# Mutating an antibody Fv against a DUF222 domain-containing protein

Target, a DUF222 domain-containing protein from Actinomycetota: MMFSKPTTEQLLAGIAEQLRTTVMAEIQTEPTKILLQQIDQILMGCSRRAAHEIAFVHEEALRVATLTGKDLGIPASLHLDDVVAWYQRVSTALSDEVEAAFASGDQARIDAARAALDARSAVEMQILGALDLVGRG

Starting Fv: VH: QVQLKQSGPGLVQPGGSLSITCTVSGFPLSSYDFHWVRQSPGKGLEWLGVIYYGGSTRYNTPFTSRLSINKDNSKSQVFFKMNSLQSNDTAIYYCARPSNGFLSELDYWGQGTLVTVSA VL: DIQMTQSPVILSVSPGERVSFSCRASQSIGEYLHWYQQRTNGSPRLLIKYAKTLESGIPSRFSGSGSGTDFTLSINSVESEDIADYYCQQAYSTPYTFGAGTKLELK

The predicted pose of the binder on its target:
Amino acid sequence: MMFSKPTTEQLLAGIAEQLRTTVMAEIQTEPTKILLQQIDQILMGCSRRAAHEIAFVHEEALRVATLTGKDLGIPASLHLDDVVAWYQRVSTALSDEVEAAFASGDQARIDAARAALDARSAVEMQILGALDLVGRG
Amino acid sequence: QVQLKQSGPGLVQPGGSLSITCTVSGFPLSSYDFHWVRQSPGKGLEWLGVIYYGGSTRYNTPFTSRLSINKDNSKSQVFFKMNSLQSNDTAIYYCARPSNGFLSELDYWGQGTLVTVSA
Amino acid sequence: DIQMTQSPVILSVSPGERVSFSCRASQSIGEYLHWYQQRTNGSPRLLIKYAKTLESGIPSRFSGSGSGTDFTLSINSVESEDIADYYCQQAYSTPYTFGAGTKLELK
Repeated sequence: MMFSKPTTEQLLAGIAEQLRTTVMAEIQTEPTKILLQQIDQILMGCSRRAAHEIAFVHEEALRVATLTGKDLGIPASLHLDDVVAWYQRVSTALSDEVEAAFASGDQARIDAARAALDARSAVEMQILGALDLVGRG
Repeated sequence: QVQLKQSGPGLVQPGGSLSITCTVSGFPLSSYDFHWVRQSPGKGLEWLGVIYYGGSTRYNTPFTSRLSINKDNSKSQVFFKMNSLQSNDTAIYYCARPSNGFLSELDYWGQGTLVTVSA
Repeated sequence: DIQMTQSPVILSVSPGERVSFSCRASQSIGEYLHWYQQRTNGSPRLLIKYAKTLESGIPSRFSGSGSGTDFTLSINSVESEDIADYYCQQAYSTPYTFGAGTKLELK
């Protein structure tokens, strides 16, 4: 079956595990090890995205619909291009409400818009994790 | 704050074994490589090996047959074991960690464990 | 293995003088070189990472330069607390290797 185990999340995590163990053991130079660490972080981010992305997009659409009072519809299909196009409408609705809330000066409206932005940031952090962007330090 | 605390000094008979535990605090052990370095009058500072954050190891060539490095991330402990010690293995043994999780700039060092091999 | 050669073996200077420590690698290591200070009875202390980057908490009188095979650690005005042994370490490839050290002493 197409959706049997291993899932895409599990495959990506499995590849990252092989990099951390088997492949890392074969590498002698620091520039290559730094590259492998960056690849490991990207693979683990992709793994978390594969595990949660659909749920997180759905949950954000619900928050934005509640915040704006708008009918944001559904995607034309569940293929990625259609979901992306639909999510762009969700994201535009959020941006428009943020602008309107700040222009209004209504503190309750501003607070609600800020809460929606904070929720998006928290979800993005769950997928990206705490990336070490310092590199070589 | 980051701390690396090594188990106490050892007197080892020739042919004996050495075990040192490095207990760490202030950071998650699973996110850092962990190195062992010794210092002796004969050879100065000598890198012995590393356990990478993912759990694999690499040892300096003369030690591959008699050195084992392991860790337990949940207990924040790194374990160093070396077998078949001889008099020229008398040294101060250090555990060390990189500053940023990168592999080699050893910013944090344990206090050292003096190991004496005597006949 | 990459061999690291430090010179001189001993540096004797007066307080306030500028000193330089030399480290040479047997092959190009780019900038993958670290400098350590070790005082009597102490653990090594990282001073400079990646040839040139001063580690946090290290006085600005310390600086590093070089790339490839030739590297220099400098103290622009030596203080009495700088009495120590100084080691370079190549960090380009395993096994990582250290120089034999340079002892800094005051006249």

The site centres on two helical stretches of the target, around Arg20 to Glu26 and Glu30 to Gln41, and the loop joining them. At the start, CDR-H2 covers the first stretch and reaches the second, where CDR-H3 also sits and VH Asp33 forms a salt bridge with target Lys33. VL meets the target from Gln28 to Pro31.

Binder residues are labelled VH or VL and numbered sequentially along each chain, rather than by an antibody scheme. All structures, gains, losses and ties here are computed estimates, not measurements.

## Design 1: VH serine 56 to threonine and VH asparagine 100 to serine

In predicted binding, this double mutant is essentially unchanged from the start, which remains the current lead. VH Ser56 hydrogen bonds to the backbone of target Arg20 and Thr21 and rests against Thr21 and Ala25, whereas threonine keeps only the Thr21 packing. VH residue 100 loses a faint contact with target Gly137, and target Lys33 loses its contacts with VH Asp33 and VH Tyr52. These losses leave the tie unexplained.

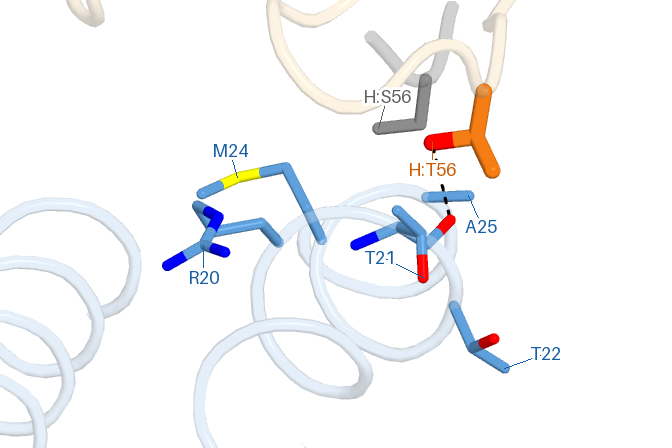
VH serine 56 to threonine near target Arg20, Thr21 and Ala25, with the old side chain gray, the new one orange and target residues blue. These views use one predicted model apiece and draw its polar contacts as dashes; only those that persist from model to model count as bonds in the text.

## Design 2: VH glycine 54 to glutamate

This mutation leaves the modelled Fv about as sticky toward the target as the current lead, and is not kept. VH Gly54 grazes target Arg20 and Thr21, while glutamate packs against Thr21 in a shifted pose. VH Tyr52 moves from target Met24 and Lys33 to Ala25, and VH Tyr53 trades its hydrogen bond with target Asp40 for one to the Arg20 backbone. The exchanges may roughly cancel.

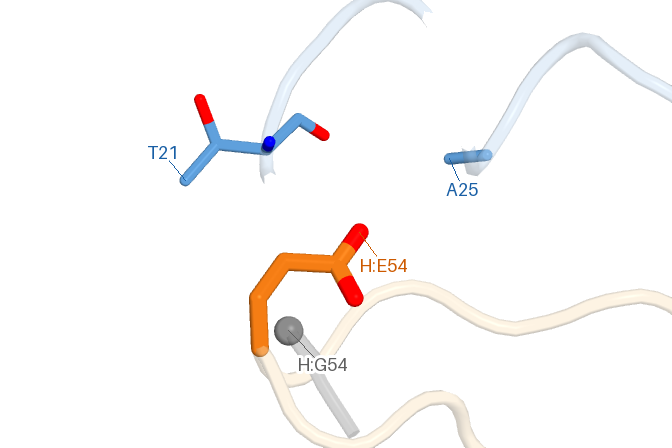
VH glycine 54 to glutamate near target Thr21 and Ala25, with the old binder laid onto the new pose.

## Design 3: VH serine 104 to glycine and VL tyrosine 32 to leucine

The Fv bearing both mutations is predicted to underperform the current lead and is dropped. In the lead, VH Ser104 hydrogen bonds to target Glu30, and VL Tyr32 lies against target Glu30 and Pro31. The variant has no reliable pose. Losing the serine hydroxyl, the aromatic ring or both could be responsible.

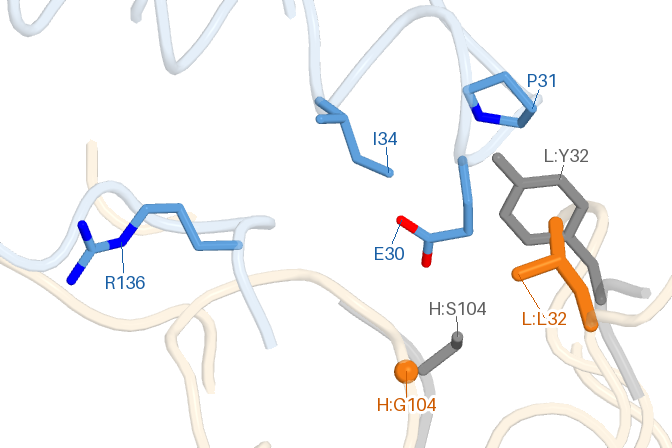
VH serine 104 to glycine and VL tyrosine 32 to leucine, with target Glu30, Pro31 and Ile34.

## Design 4: VH tyrosine 52 to isoleucine

For the isoleucine variant, computed binding is on par with the current lead, which stays. The VH Tyr52 ring lies against the long side chains of target Met24 and Lys33, while isoleucine meets Ala25 in a shifted pose. The salt bridge disappears, as do hydrogen bonds to target Asp40 and the Thr21 backbone. New packing may compensate: VH Phe102 reaches target Arg20 and Met24, and VL Tyr50 reaches target Ile34.

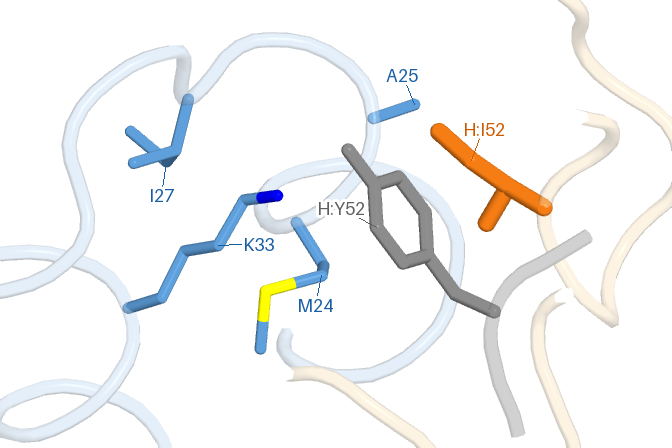
VH tyrosine 52 to isoleucine, with target Met24, Ala25 and Lys33.

## Design 5: VH leucine 103 to glutamate

With this mutation in place, the current lead is overtaken in predicted binding, so the glutamate is carried forward. VH Leu103 only brushes target Glu30, Lys33 and Ile34, and glutamate likewise brushes Glu30 and Lys33. The contacts do not explain the gain, though a charged group may suit a marginal, possibly exposed position better than a hydrophobic one.

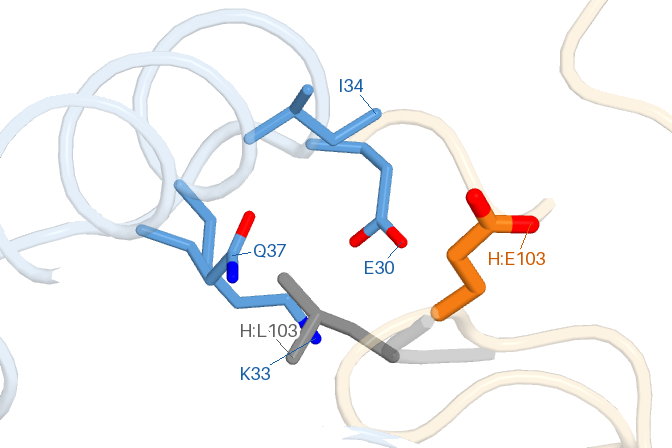
VH leucine 103 to glutamate, with target Glu30, Lys33 and Ile34.

## Design 6: VH tyrosine 53 to glycine

In predicted binding, the glycine variant is impaired, and the lead keeps its tyrosine. VH Tyr53 spans both helical stretches, packing against target Arg20, Met24 and Gln37 and hydrogen bonding to Asp40. The variant cannot be placed with confidence, plausibly because glycine supplies neither the ring nor the hydroxyl.

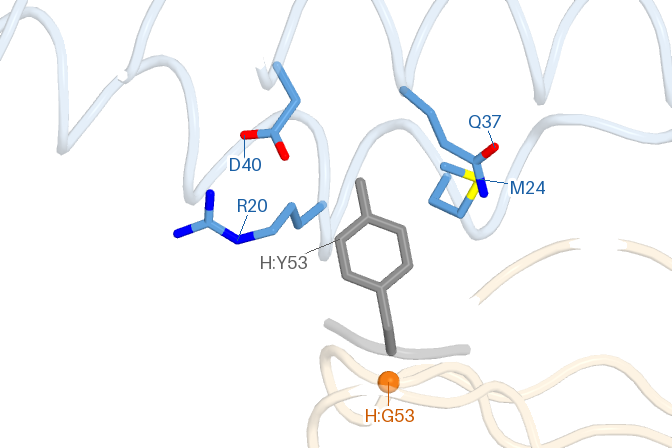
VH tyrosine 53 to glycine, with target Arg20, Met24, Gln37 and Asp40.

## Design 7: VH serine 56 to alanine

Alanine makes the modelled Fv stickier toward the target, and this design becomes the current lead. In the preceding lead, VH Ser56 rests against target Thr21 and Ala25 but no longer makes its initial hydrogen bonds. Alanine retains that packing and adds target Met24. A methyl group probably suits this largely nonpolar patch better than a hydroxyl without a target partner.

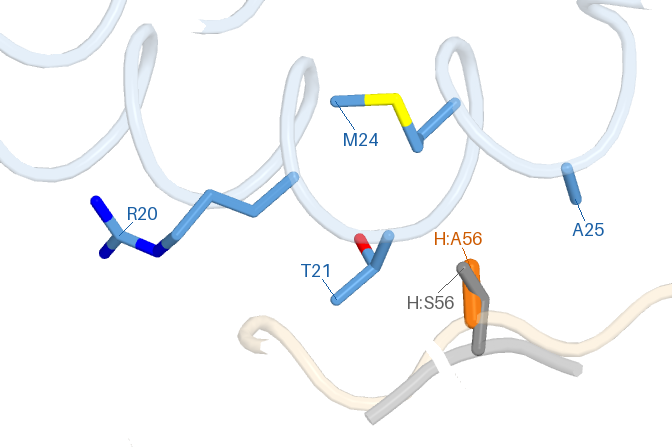
VH serine 56 to alanine, with target Thr21, Met24 and Ala25.

## Design 8: VH glycine 54 to isoleucine

The Fv bearing this isoleucine falls far short of the current lead in predicted binding and is discarded. VH Gly54 just reaches target Arg20 and Thr21, and no dependable pose emerges for its replacement. A branched side chain may crowd the helix or strain the binder's loop, although design 2 accommodates glutamate with a shift.

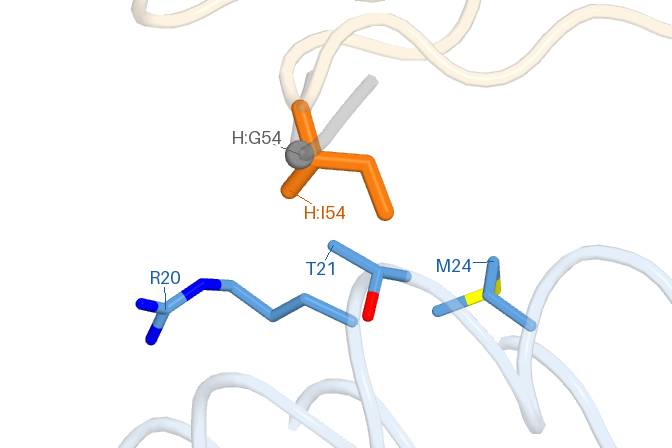
VH glycine 54 to isoleucine, with target Arg20, Thr21 and Met24.

## Design 9: VH arginine 58 to lysine and VH serine 99 to alanine

For this pair, computed binding is level with the current lead, and neither mutation is kept. VH Arg58 hydrogen bonds to the backbone of target Ala25 and leans on Ile27, while lysine bonds to the Ile27 backbone. Either long, positive side chain seems able to reach a backbone carbonyl. VH residue 99 has no persistent target contact in either form.

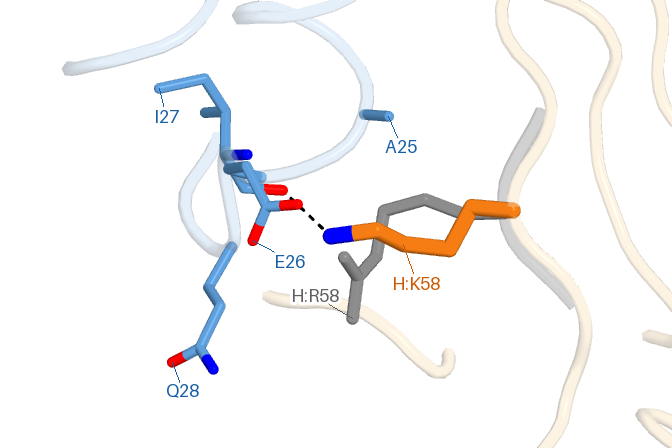
VH arginine 58 to lysine, with target Ala25, Ile27 and Gln28.

## Design 10: VH glycine 54 to aspartate

If aspartate goes in, the current lead is expected to be much the better binder, so glycine stays. The light contact of VH Gly54 with target Arg20 and Thr21 gives way to an uncertain pose. Charge alone is an unlikely cause, since glutamate is tolerated in design 2. Glutamate branches farther from the backbone than aspartate or isoleucine, which may matter, but it is also tested on an earlier lead.

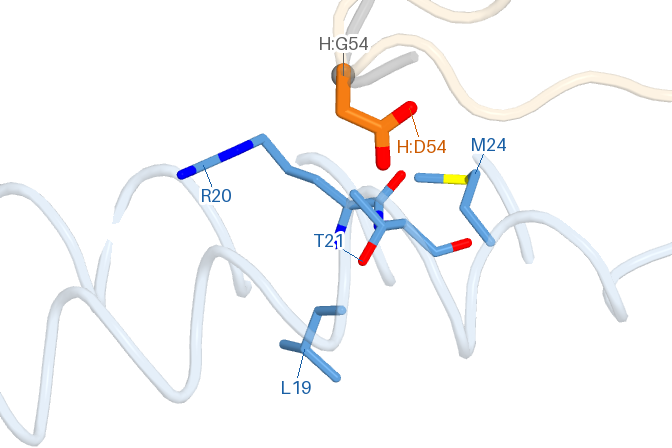
VH glycine 54 to aspartate, laid onto the earlier design's pose near target Arg20, Thr21 and Met24.

## Design 11: VH tyrosine 52 to valine

In predicted binding, the valine variant is severely impaired and is set aside. It removes the ring that covers target Met24 and Lys33, and yields no trustworthy pose. Valine may be too short to support the alternative arrangement seen with isoleucine, though the lead has also changed since that design.

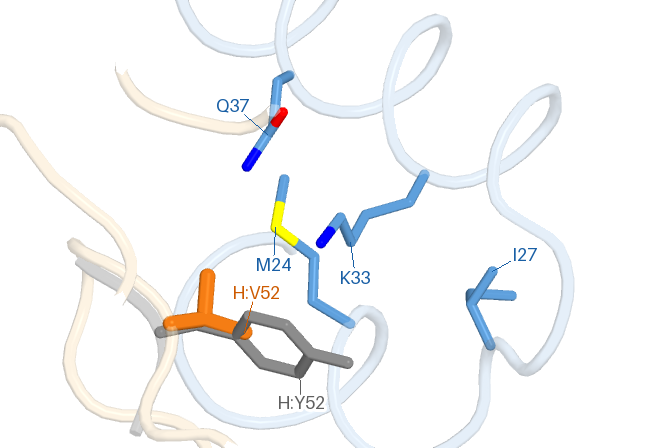
VH tyrosine 52 to valine, with target Met24, Ile27 and Lys33.

## Design 12: VH phenylalanine 102 to methionine

Methionine leaves the modelled Fv neither clearly more nor less sticky, and the current lead stands. VH Phe102 packs against target Ile34, Gln37 and Gly135, and its backbone hydrogen bonds to Lys33. Methionine keeps only Gln37, and VH Tyr53 loses touch with target Met24. The tie suggests that an aromatic ring is dispensable here.

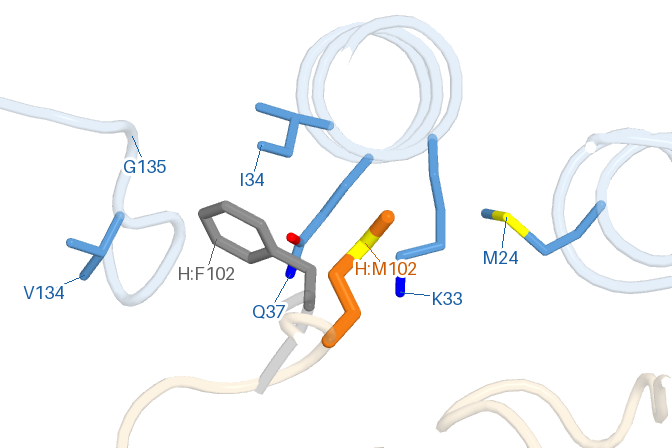
VH phenylalanine 102 to methionine, with target Lys33, Ile34, Gln37 and Gly135.

## Design 13: VH glycine 101 to serine

The Fv bearing this serine is predicted to outperform the current lead and replaces it. Neither residue holds a consistent target contact in this comparison. Nearby, VH Ser104 gains packing against target Glu30, while the VH Phe102 backbone loses its bond to target Lys33. The benefit may be indirect, with serine restricting the flexibility of CDR-H3.

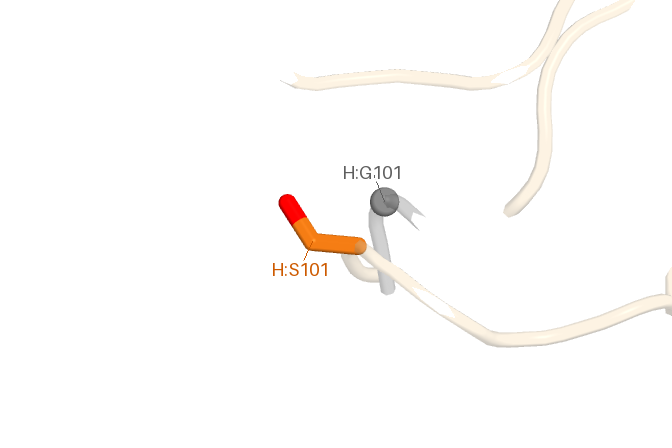
VH glycine 101 to serine, with no target residue close enough to be drawn.

## Design 14: VH arginine 58 to threonine

For the threonine variant, computed binding is weaker than that of the current lead, so arginine stays. The bond from VH Arg58 to the target Ala25 backbone and its packing against Ile27 dwindle to a glancing contact with Ala25. VH Ser104 also loses its packing against target Glu30. Threonine probably lacks the reach or charge that arginine and lysine share.

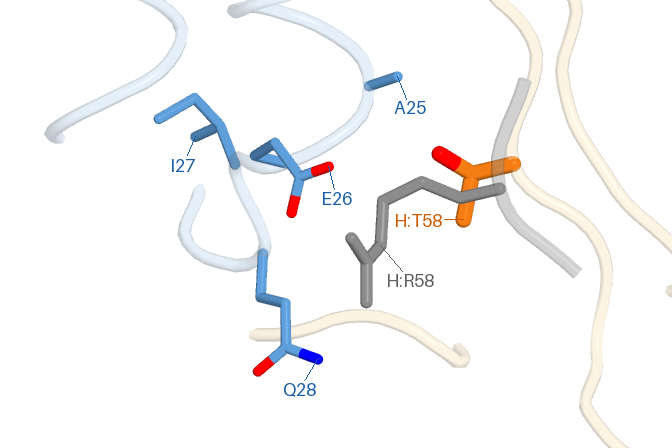
VH arginine 58 to threonine, with target Ala25, Ile27 and Gln28.

## Design 15: VH phenylalanine 102 to methionine and VL tyrosine 96 to tryptophan

With both mutations in place, the current lead is surpassed in predicted binding, and both are carried forward. VH Phe102 here rests against target Gln37 and Gln41, and the more flexible methionine adds Gln38. VL Tyr96 hydrogen bonds to target Glu30, which tryptophan only skims. Methionine alone is neutral in design 12, but that design lacks VH Ser101 and tryptophan is never tested alone, so neither mutation can take the credit.

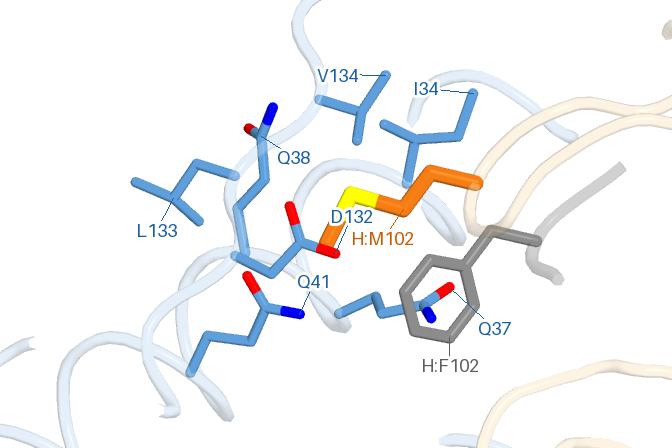
VH phenylalanine 102 to methionine, with target Gln37, Gln38 and Gln41.

## Design 16: VH glutamate 103 to aspartate

In predicted binding, the aspartate variant is about unchanged, and the current lead keeps glutamate. VH Glu103 lightly touches target Glu30 and Arg136, and aspartate just grazes Glu30. With so little contact, the length of the acidic side chain appears unimportant.

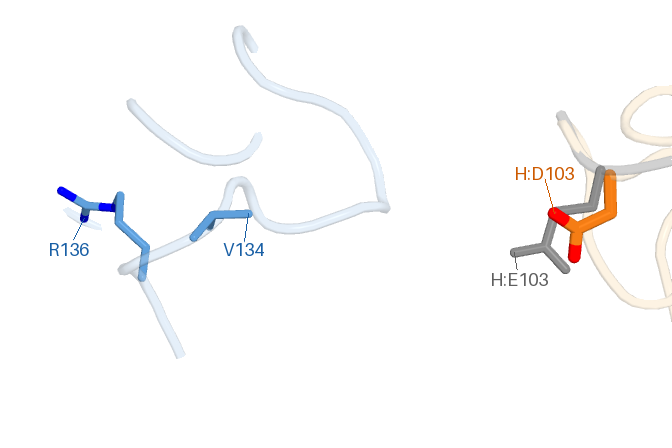
VH glutamate 103 to aspartate, with target Val134 and Arg136.

## The final lead

The best overall is design 15, which carries VH serine 56 to alanine, VH glycine 101 to serine, VH phenylalanine 102 to methionine, VH leucine 103 to glutamate and VL tyrosine 96 to tryptophan. It is predicted to bind far better than the start, with moderate confidence in the modelled interface.

Final Fv: VH: QVQLKQSGPGLVQPGGSLSITCTVSGFPLSSYDFHWVRQSPGKGLEWLGVIYYGGATRYNTPFTSRLSINKDNSKSQVFFKMNSLQSNDTAIYYCARPSNSMESELDYWGQGTLVTVSA VL: DIQMTQSPVILSVSPGERVSFSCRASQSIGEYLHWYQQRTNGSPRLLIKYAKTLESGIPSRFSGSGSGTDFTLSINSVESEDIADYYCQQAYSTPWTFGAGTKLELK

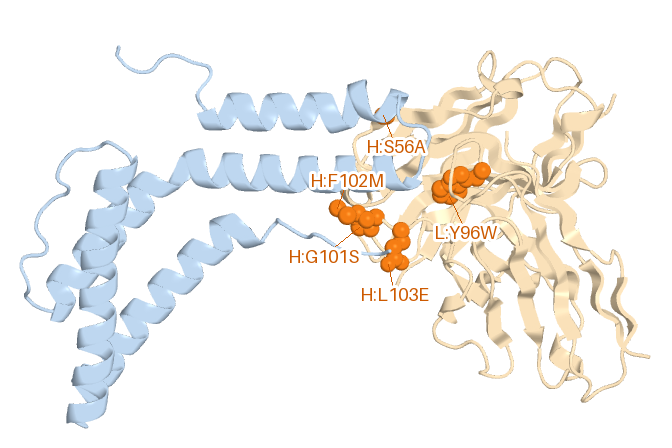
The whole final complex, with the target pale blue, the binder pale orange and side chains that differ from the start as orange spheres.

## What this target wants from a binder

In CDR-H2, the predictions favor tyrosines at VH 52 and VH 53, the first covering target Met24 and Lys33 and the second bridging the helices to target Asp40. They favor a small nonpolar residue at VH 56, against target Thr21, Met24 and Ala25, and a long, positive hydrogen bond donor at VH 58 to reach the target backbone.

In CDR-H3, they favor an acidic residue over leucine at VH 103, and serine at VH 101, which hydrogen bonds to target Gln37 in the final model. VH Met102, lying along the target's helical glutamines, is favored together with VL Trp96.

VH Ser104 and VL Tyr32, both against target Glu30, are best retained as a pair. The final interface also includes the salt bridge from VH Asp33 to target Lys33, and backbone hydrogen bonds from VL Tyr92 and VL Thr94 to target Glu30 and Gln28, though these positions are never mutated.

The largest predicted penalties come from isoleucine or aspartate at VH 54, where glycine is the safest choice, and from valine at VH 52. The predictions also argue against removing the VH Tyr53 side chain or shortening VH Arg58 to threonine.